# An antibody Fv against a DUF4326 domain-containing protein

The starting design is an antibody Fv that sits mostly on loops of its target, a DUF4326 domain-containing protein from Micromonosporaceae. All structures and binding outcomes here are computed, not measured.

Target sequence: MGAQSRVRVQGDLYHPVVPSGAVYVGRQGFGLRRSPWANPFSLRSHDRAEALRLYRQWLVGQPALVERARQELAGKQLACWCHVEDACHADVLAEIIG

Starting design: VH: EVQLVQSGAEVKKPGASVKVSCKASGYTFIFSDMHWVRQAPGQGLEWIGGIDPETGHAFYRRKFQGRVTMTADTSTSTVYMELSSLRSEDTAVYYCARLILGEFLLDYWGQGTLVTVSS VL: DVQVTQSPSSLSASVGDRVTITCRSSESLLSDDGINYLSWYLHKPGKAPQLLIYEASSRVSGVPDRFSGSGSGTDFTLTISSLQPEDFATYYCQQYLVFRFTFGQGTKVEIK

Predicted structure:
């Protein structure tokens, strides 16, 4: 990944567009199915740094899920609703599978 | 800190229009949708619609289509809701509320704007 | 549109009481992802509504643990295990599984 970059979902809430060649890794939305790699740690219950730290622990504690991510996501852009300038679980996911 | 500050109370006559503003601060304005919810006296909460401030696309509850317009001004981080052809039944407190796209929750709400429609 | 209906419309209770409010949805709010897209709000006159519970059972940071949400599919419950003076308010459930969010009609919790 180095260059395995995160991209923001395009369109709007009701007409989301996952860019070609990207895989959606976020929560369920209108027209988007929740990813197995979606962050289960909400910013309603955690600040961003804590949510991402918990996400890392949660993900690495699931070797099968990590291995599935290496098989399915390697070399692909990871799409979520976070702006590319904000820290995001997709960045953590990319680091772990990289 | 996320803050949503709304314009002041309005008194209107039936048939008029009202435009309520909601100024956002403490987050990047175009990263979240803004929704509007109202509460008439003695009634519950009623969702009106929302707007994506990045694209300007708005979506409304069917009951309000044709009477409501939502717009966003990114230069002032402000969303507007205009309701036309006012009736006495439109008397309510109108709230703006931020929707987080990744979680789809209405997490921060404005203080509310009382709109009174009377003859 | 998905309808959500609360019961009761109002109730009277004393400080220290256990309070239970129910919310029923006309369609299942349980998605393929195993998440129930139902939230609970507290609302006091003159103040902004406050989000208490999301995903049917998850508390927002800072919400006291006497508030708990439960249920799945079409039937959901908000429980206040020991009512405090600040809890006298109107409570709303809201579905956010589908576009055009809908709220329950509210449950007013009044001091006995």
């Amino acid at each position: 990944m180095g260059a395995q970059s995160r991209v923001r979902v395009q369109g709007d809430l009701y007409h989301p567009v996952v860019p070609s060649g990207a895989v959606y890794v976020g929560r369920q939305g209108f027209g988007l199915r929740r990813s197995p790699w979606a962050n289960p740690f909400s910013l309603r219950s955690h600040d961003r740094a804590e949510a991402l730290r918990l996400y890392r622990q949660w993900l690495v504690g699931q070797p099968a899920l990590v291995e599935r991510a290496r098989q399915e996501l390697a070399g692909k852009q990871l799409a979520c609703w976070c702006h590319v300038e904000d820290a995001c679980h997709a960045d953590v996911l990319a680091e772990i599978i990289g | 800190e996320v803050q949503l500050v709304q314009s002041g109370a309005e008194v209107k006559k039936p048939g008029a229009s009202v435009k309520v503003s909601c100024k956002a601060s403490g987050y990047t304005f175009i990263f979240s949708d803004m929704h509007w919810v109202r509460q008439a006296p003695g009634q519950g909460l009623e969702w009106i619609g929302g707007i994506d401030p990045e694209t300007g696309h708005a979506f409304y509850r069917r009951k309000f289509q044709g009477r409501v317009t939502m717009t966003a001004d990114t230069s002032t981080s402000t969303v507007y809701m205009e309701l036309s052809s006012l009736r006495s039944e439109d008397t309510a407190v109108y709230y703006c509320a931020r929707l987080i796209l990744g979680e789809f929750l209405l997490d921060y709400w404005g203080q509310g704007t009382l709109v009174t429609v009377s003859s | 549109d998905v309808q959500v209906t609360q019961s009761p419309s109002s109730l009277s209770a004393s400080v220290g009481d256990r309070v239970t409010i129910t919310c029923r949805s006309s369609e299942s709010l349980l998605s393929d992802d195993g998440i129930n897209y139902l939230s609970w709000y507290l609302h006091k006159p003159g103040k902004a509504p406050q989000l208490l519970i999301y995903e049917a059972s998850s508390r927002v940071s800072g919400v006291p643990d006497r508030f708990s949400g439960s249920g799945s599919g079409t039937d959901f419950t908000l429980t206040i295990s020991s009512l405090q003076p600040e809890d006298f308010a109107t409570y709303y459930c809201q579905q956010y599984l589908v576009f055009r969010f809908t709220f329950g009609q509210g449950t007013k919790v009044e001091i006995k």

Numbering is sequential along each chain and follows no antibody scheme. Heavy-chain CDR-H3 lies against target L13, Q28, G29 and W81 and reaches the loop carrying S42 and R44. CDR-H1 meets target H83, while CDR-H2 faces R8, D12 and Y14. Light-chain residues touch target Y14 and the stretches from R27 to R34 and S42 to S45. Each candidate is built on the best design so far, called the parent, and compared with it.

## CDR-H3 and the light-chain aromatics

Carrying heavy-chain F104->A and light-chain Y54->R, the binder is predicted to attach far less firmly. In the parent, heavy-chain F104 rests against target L13, Q28, G29 and W81. Light-chain Y54, a framework residue, lies against target S42 and R44 and hydrogen-bonds to S45. The candidate has no reliable pose. Alanine may leave a cavity and arginine may repel target R44, but their effects cannot be separated.

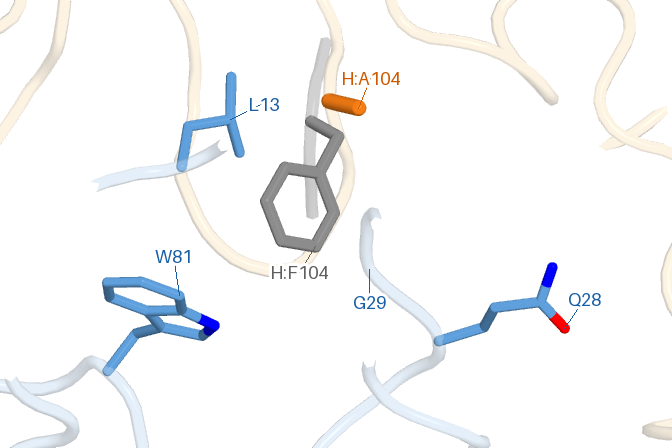
Heavy-chain F104->A overlaid on the parent's pose, with the old side chain gray, the new one orange and target L13, Q28, G29 and W81 blue. Only one of the repeated predictions is pictured each time, with dashes for its possible hydrogen bonds; some don't hold up in repeat predictions, and the text doesn't count them.

Heavy-chain L105->E with light-chain F101->Y: predicted to be a poorer binder than the parent. The original leucine touches target R44, and the CDR-L3 phenylalanine touches target F30. Glutamate could in principle pair with that arginine, but the model is too uncertain to show it. Both substitutions add polarity where nonpolar contact may be preferred.

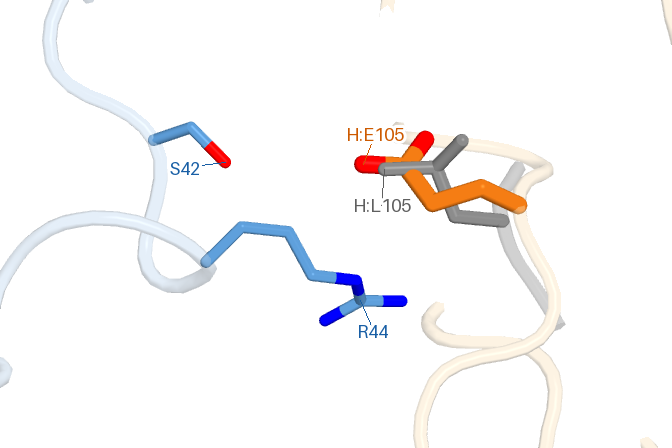
Heavy-chain L105->E beside target S42 and R44.

The sequence containing heavy-chain G102->E and light-chain F99->M binds more tightly in the prediction. The glycine only grazes target R27 and W81, whereas glutamate forms a salt bridge with R48 and lies against C82. In CDR-L3, methionine keeps the contact with target Y14 and adds F30, perhaps because its flexible chain fits between the rings. Heavy-chain F104 also gains target R27 and F30, though heavy-chain L101 loses L13. Either substitution could supply the benefit, and both pass into the new parent.

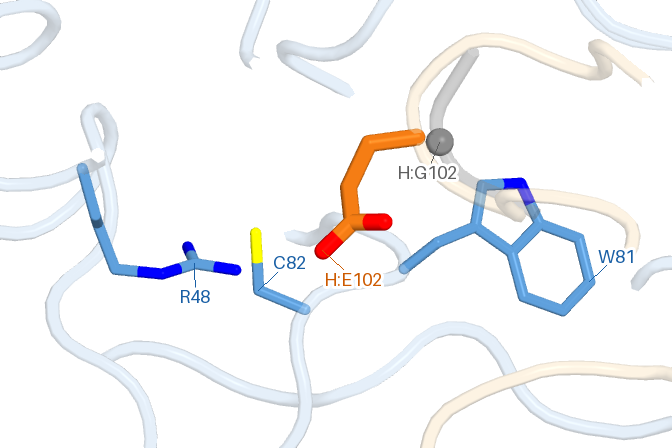
Heavy-chain G102->E with target R48, W81 and C82.

## Contacts across the target's strand and loop surfaces

Here heavy-chain E54->F and light-chain Y37->N are examined, and predicted binding is greatly diminished. In CDR-H2, glutamate's salt bridge with target R8 gives way to a phenylalanine contact with H83. In CDR-L1, tyrosine rests on target Q28, while the shorter asparagine finds no steady partner. The new ring contact apparently cannot offset these losses.

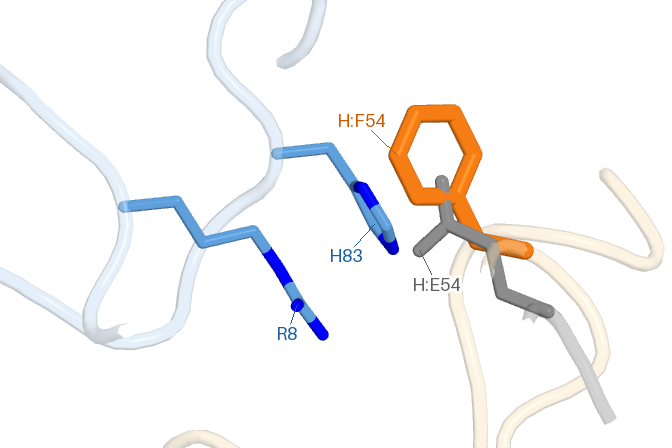
Heavy-chain E54->F near target R8 and H83.

With heavy-chain E103->S and Y108->W, the binder is expected to attach far less firmly. The parent's glutamate lies against target R27 and S42 and hydrogen-bonds to S42 and the L43 backbone. The tyrosine has no stable target contact. This candidate cannot be placed with confidence. Serine is plausibly too short to keep those bonds, although the bulkier tryptophan could also disturb CDR-H3.

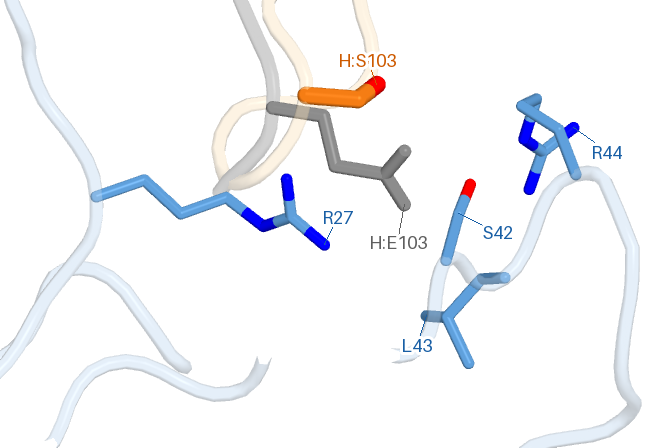
Heavy-chain E103->S overlaid on the parent's pose, with target R27, S42, L43 and R44.

Light-chain R59->K with Y96->A: modelled as a far poorer binder than the parent. The CDR-L2 arginine bonds to target S45 through its backbone, which lysine could also do, and the CDR-L3 tyrosine only brushes target F30. No dependable pose emerges, and these modest contacts do not explain so large a drop.

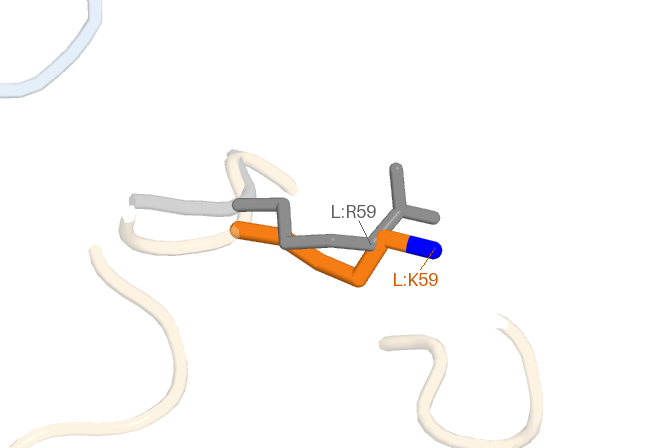
Light-chain R59->K, with no target residue near enough to draw.

The sequence containing heavy-chain F31->Q and L101->I is predicted to bind far more loosely. In the parent, the CDR-H1 phenylalanine covers target H83 and D86, and the CDR-H3 leucine meets W81. The candidate's placement is unresolved. Glutamine gives up a flat aromatic face, and isoleucine branches closer to the backbone, so either might spoil the fit.

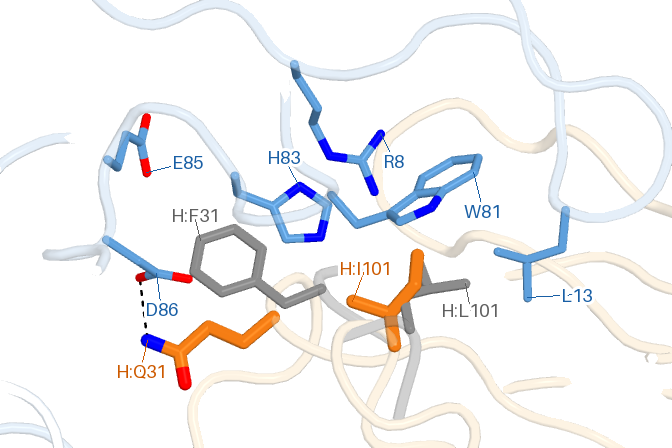
Heavy-chain F31->Q and L101->I with target R8, L13, W81, H83, E85 and D86.

The next candidate pairs heavy-chain F104->I with light-chain Y37->V, and computed binding falls sharply. The phenylalanine spans target L13, R27 through F30, and W81, with the tyrosine alongside on Q28. No trustworthy new contacts can be read. Both replacements are hydrophobic but smaller, suggesting that reach or ring shape matters at one or both sites.

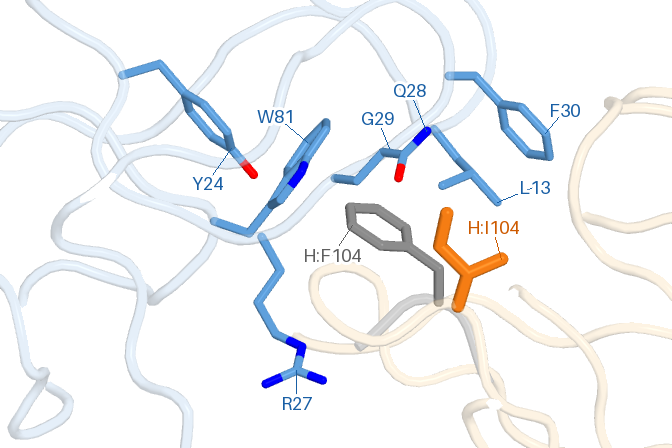
Heavy-chain F104->I among target L13, Y24, R27, Q28, G29, F30 and W81.

## CDR-H2, CDR-L1 and CDR-L3

Carrying heavy-chain E54->S alone, the binder is predicted to attach about as firmly as the parent. Serine gives up the salt bridge with target R8 and only skims R8 and H83. Nearby heavy-chain D52 now pairs with that arginine, which may compensate. The parent stays unchanged.

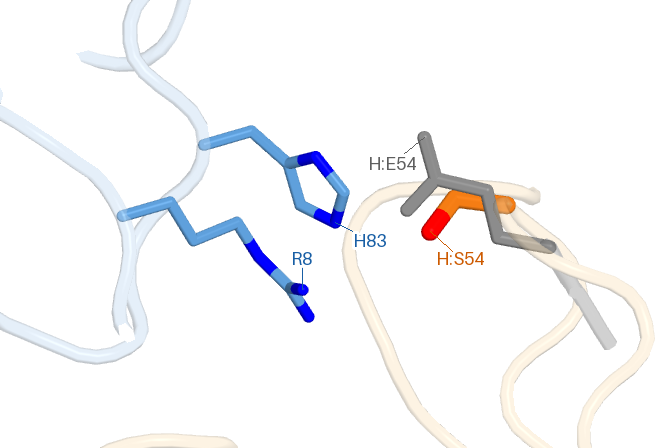
Heavy-chain E54->S beside target R8 and H83.

Light-chain S31->A in the binder: expected to bind less well than the parent. Removing the hydroxyl removes a hydrogen bond to target Q28, which alanine hardly reaches. Heavy-chain F104 and light-chain Y37 also lose Q28, so in this parent the serine may help position the target loop.

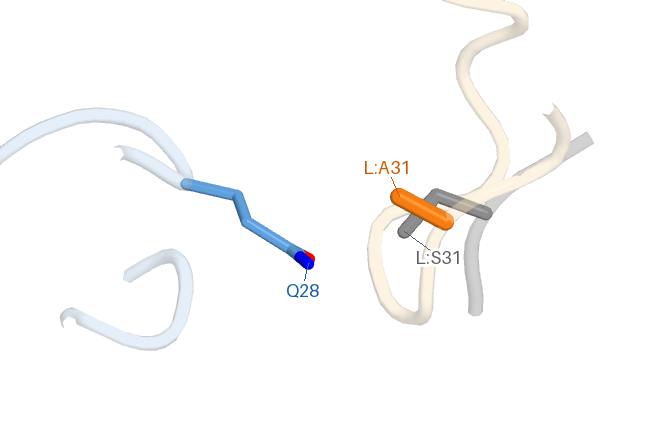
Light-chain S31->A beside target Q28.

The sequence containing light-chain R100->P binds far more tightly in the model. Arginine has no lasting target contact, and proline only grazes target Y14, so direct contact explains little. Proline may stiffen CDR-L3 in a useful shape, and shedding a positive charge may suit this arginine-rich target. Elsewhere, heavy-chain I30 and F31 gain target H83 and E85 respectively, and heavy-chain D52 forms a salt bridge with R8, while heavy-chain E102 loses its bridge to R48. This candidate becomes the parent.

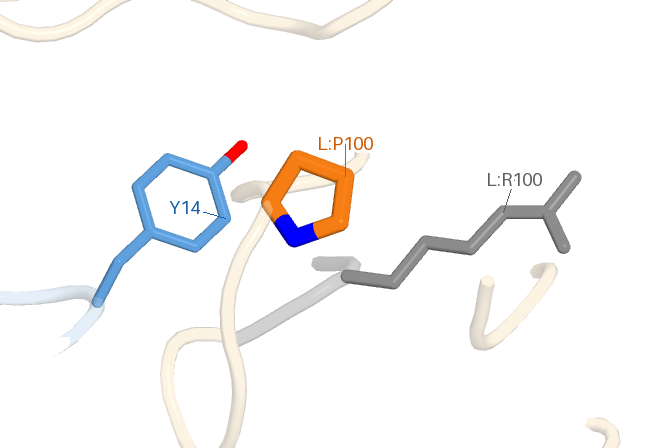
Light-chain R100->P near target Y14.

## The heavy-chain phenylalanines and CDR-H3

Here heavy-chain F59->R and I100->Y are examined, and modelled binding is greatly reduced. The CDR-H2 phenylalanine lies across target D12, L13 and Y14, and the isoleucine leans on target R44. The candidate settles into no clear pose. Arginine may suit the leucine and tyrosine surface poorly, and the new tyrosine may crowd target R44.

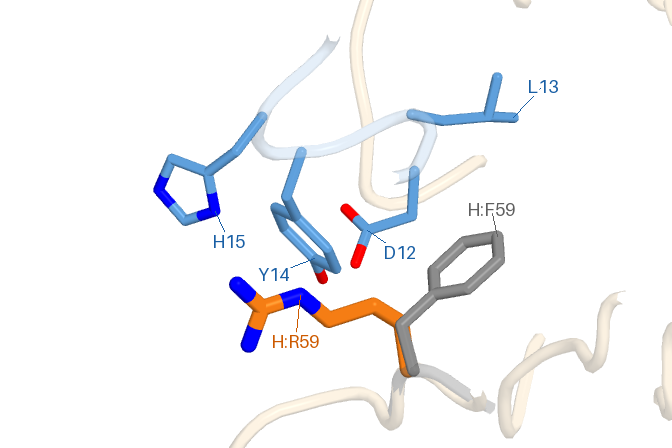
Heavy-chain F59->R overlaid on the parent's pose, with target D12, L13, Y14 and H15.

Carrying heavy-chain F31->Y and F104->N, the binder is expected to attach less firmly. Tyrosine stays against target H83 and D86 and adds hydrogen bonds to H83 and E85. Asparagine keeps target F30 but loses the phenylalanine's contacts with L13, G29 and W81. The lost nonpolar contact may outweigh the new bonds, though the salt bridge from heavy-chain D52 to target R8 also disappears.

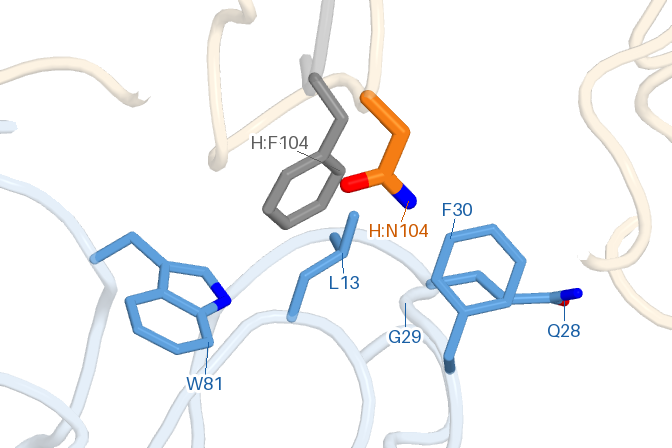
Heavy-chain F104->N with target L13, Q28, G29, F30 and W81.

Heavy-chain F59->V with R98->W: predicted to be a far poorer binder than the parent. The arginine sits close to the like charge of target R44, yet replacing it brings no net benefit in this pair. With the pose uncertain, the cause stays open. Valine may be too small to cover target D12, L13 and Y14 as phenylalanine does, or tryptophan may distort the base of CDR-H3.

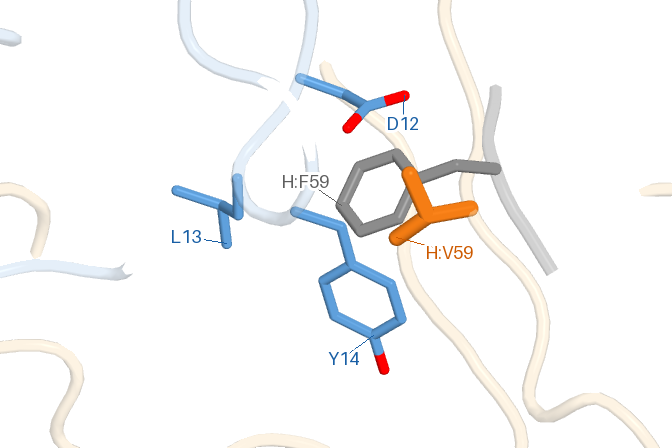
Heavy-chain F59->V beside target D12, L13 and Y14.

## Around target R8, Q28 and F30

The sequence containing heavy-chain E54->S and light-chain S31->A is computed to bind more tightly. The new serine hydrogen-bonds to target R8, replacing a glutamate that bridges to R8 and bonds to H83. Light-chain S31 touches target Q28 without a hydrogen bond in this parent, so its hydroxyl may now be cheaper to lose. Alanine scarcely meets Q28 and light-chain Y37 leaves it, but light-chain D33 gains contact and a backbone hydrogen bond there.

Separately, before light-chain P100 is present, these substitutions are neutral and harmful respectively. The difference could come from their pairing or from the changed parent. Both are carried forward.

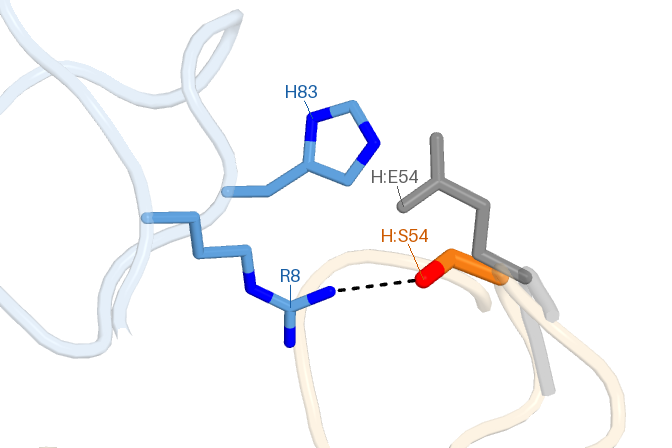
Heavy-chain E54->S with target R8 and H83.

This candidate combines heavy-chain F31->D and F104->L, and predicted binding drops steeply. Aspartate keeps target H83 but puts negative charge beside E85 and D86, where the parent has a neutral ring. Leucine keeps target F30 and loses L13 and W81. Repulsion and reduced hydrophobic contact probably both contribute.

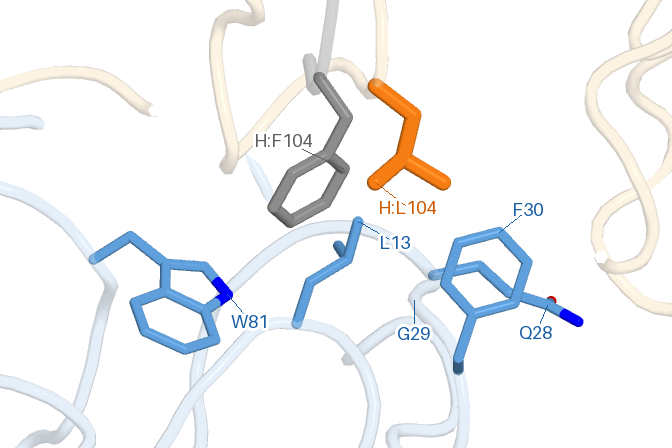
Heavy-chain F104->L among target L13, Q28, G29, F30 and W81.

Carrying light-chain M99->P, the binder is predicted to attach less firmly. Proline retains methionine's contacts with target Y14 and F30 but falls short of L13, and heavy-chain I100 loses target R44. New CDR-L1 hydrogen bonds to target Q28 apparently do not compensate. The position may need more reach, or consecutive prolines may overconstrain CDR-L3.

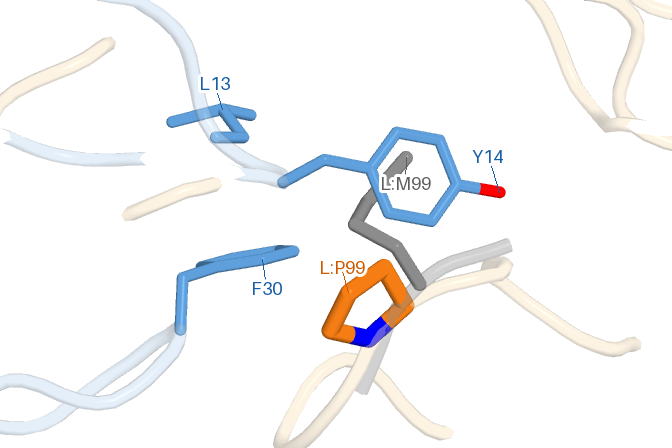
Light-chain M99->P with target L13, Y14 and F30.

## The whole interface

The best design carries heavy-chain E54->S and G102->E with light-chain S31->A, F99->M and R100->P. It is predicted to bind far better than the start, and its interface is modelled with confidence.

Final design: VH: EVQLVQSGAEVKKPGASVKVSCKASGYTFIFSDMHWVRQAPGQGLEWIGGIDPSTGHAFYRRKFQGRVTMTADTSTSTVYMELSSLRSEDTAVYYCARLILEEFLLDYWGQGTLVTVSS VL: DVQVTQSPSSLSASVGDRVTITCRSSESLLADDGINYLSWYLHKPGKAPQLLIYEASSRVSGVPDRFSGSGSGTDFTLTISSLQPEDFATYYCQQYLVMPFTFGQGTKVEIK

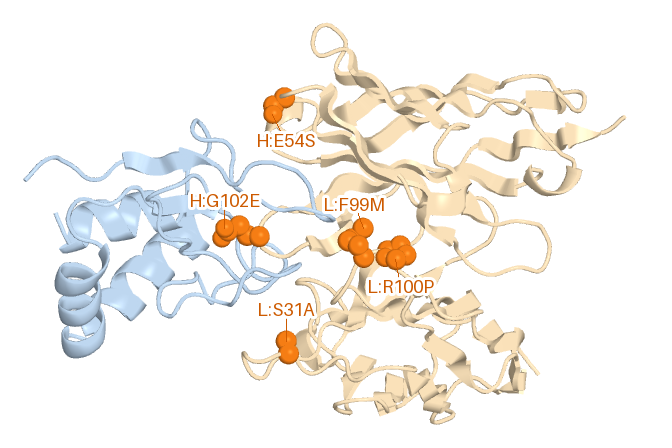
The final complex, with the target pale blue, the binder pale orange and side chains that differ from the start as orange spheres.

The predictions favor broad hydrophobic coverage of target L13, Y14, F30 and W81. Aromatic rings at heavy-chain F59 and F104 and light-chain F101 supply it, along with the aliphatic heavy-chain L101 and light-chain M99. They also favor a neutral ring at heavy-chain F31, over target H83, E85 and D86. Proline at light-chain position 100 has the clearest individual support, despite hardly touching the target.

Around this surface, the models favor acidic partners for the target's arginines: heavy-chain D52 for R8, heavy-chain D107 for R44, light-chain E55 for R27 and light-chain D33 for R34. These pairs appear in the final model, but the acids are not themselves varied. Long hydrogen-bonding side chains complete the interface, with heavy-chain E103 and light-chain Y54 at the target's S42 to S45 loop and heavy-chain E102 at the W81 backbone. Small residues suit heavy-chain position 54 and light-chain position 31 when combined in the proline-bearing design.

The predictions disfavor replacing the contacting rings with smaller or charged side chains, shortening heavy-chain E103, placing an acid beside target E85 and D86, and putting proline at light-chain position 99. All but the last rest on paired substitutions, so the share of each position remains an inference.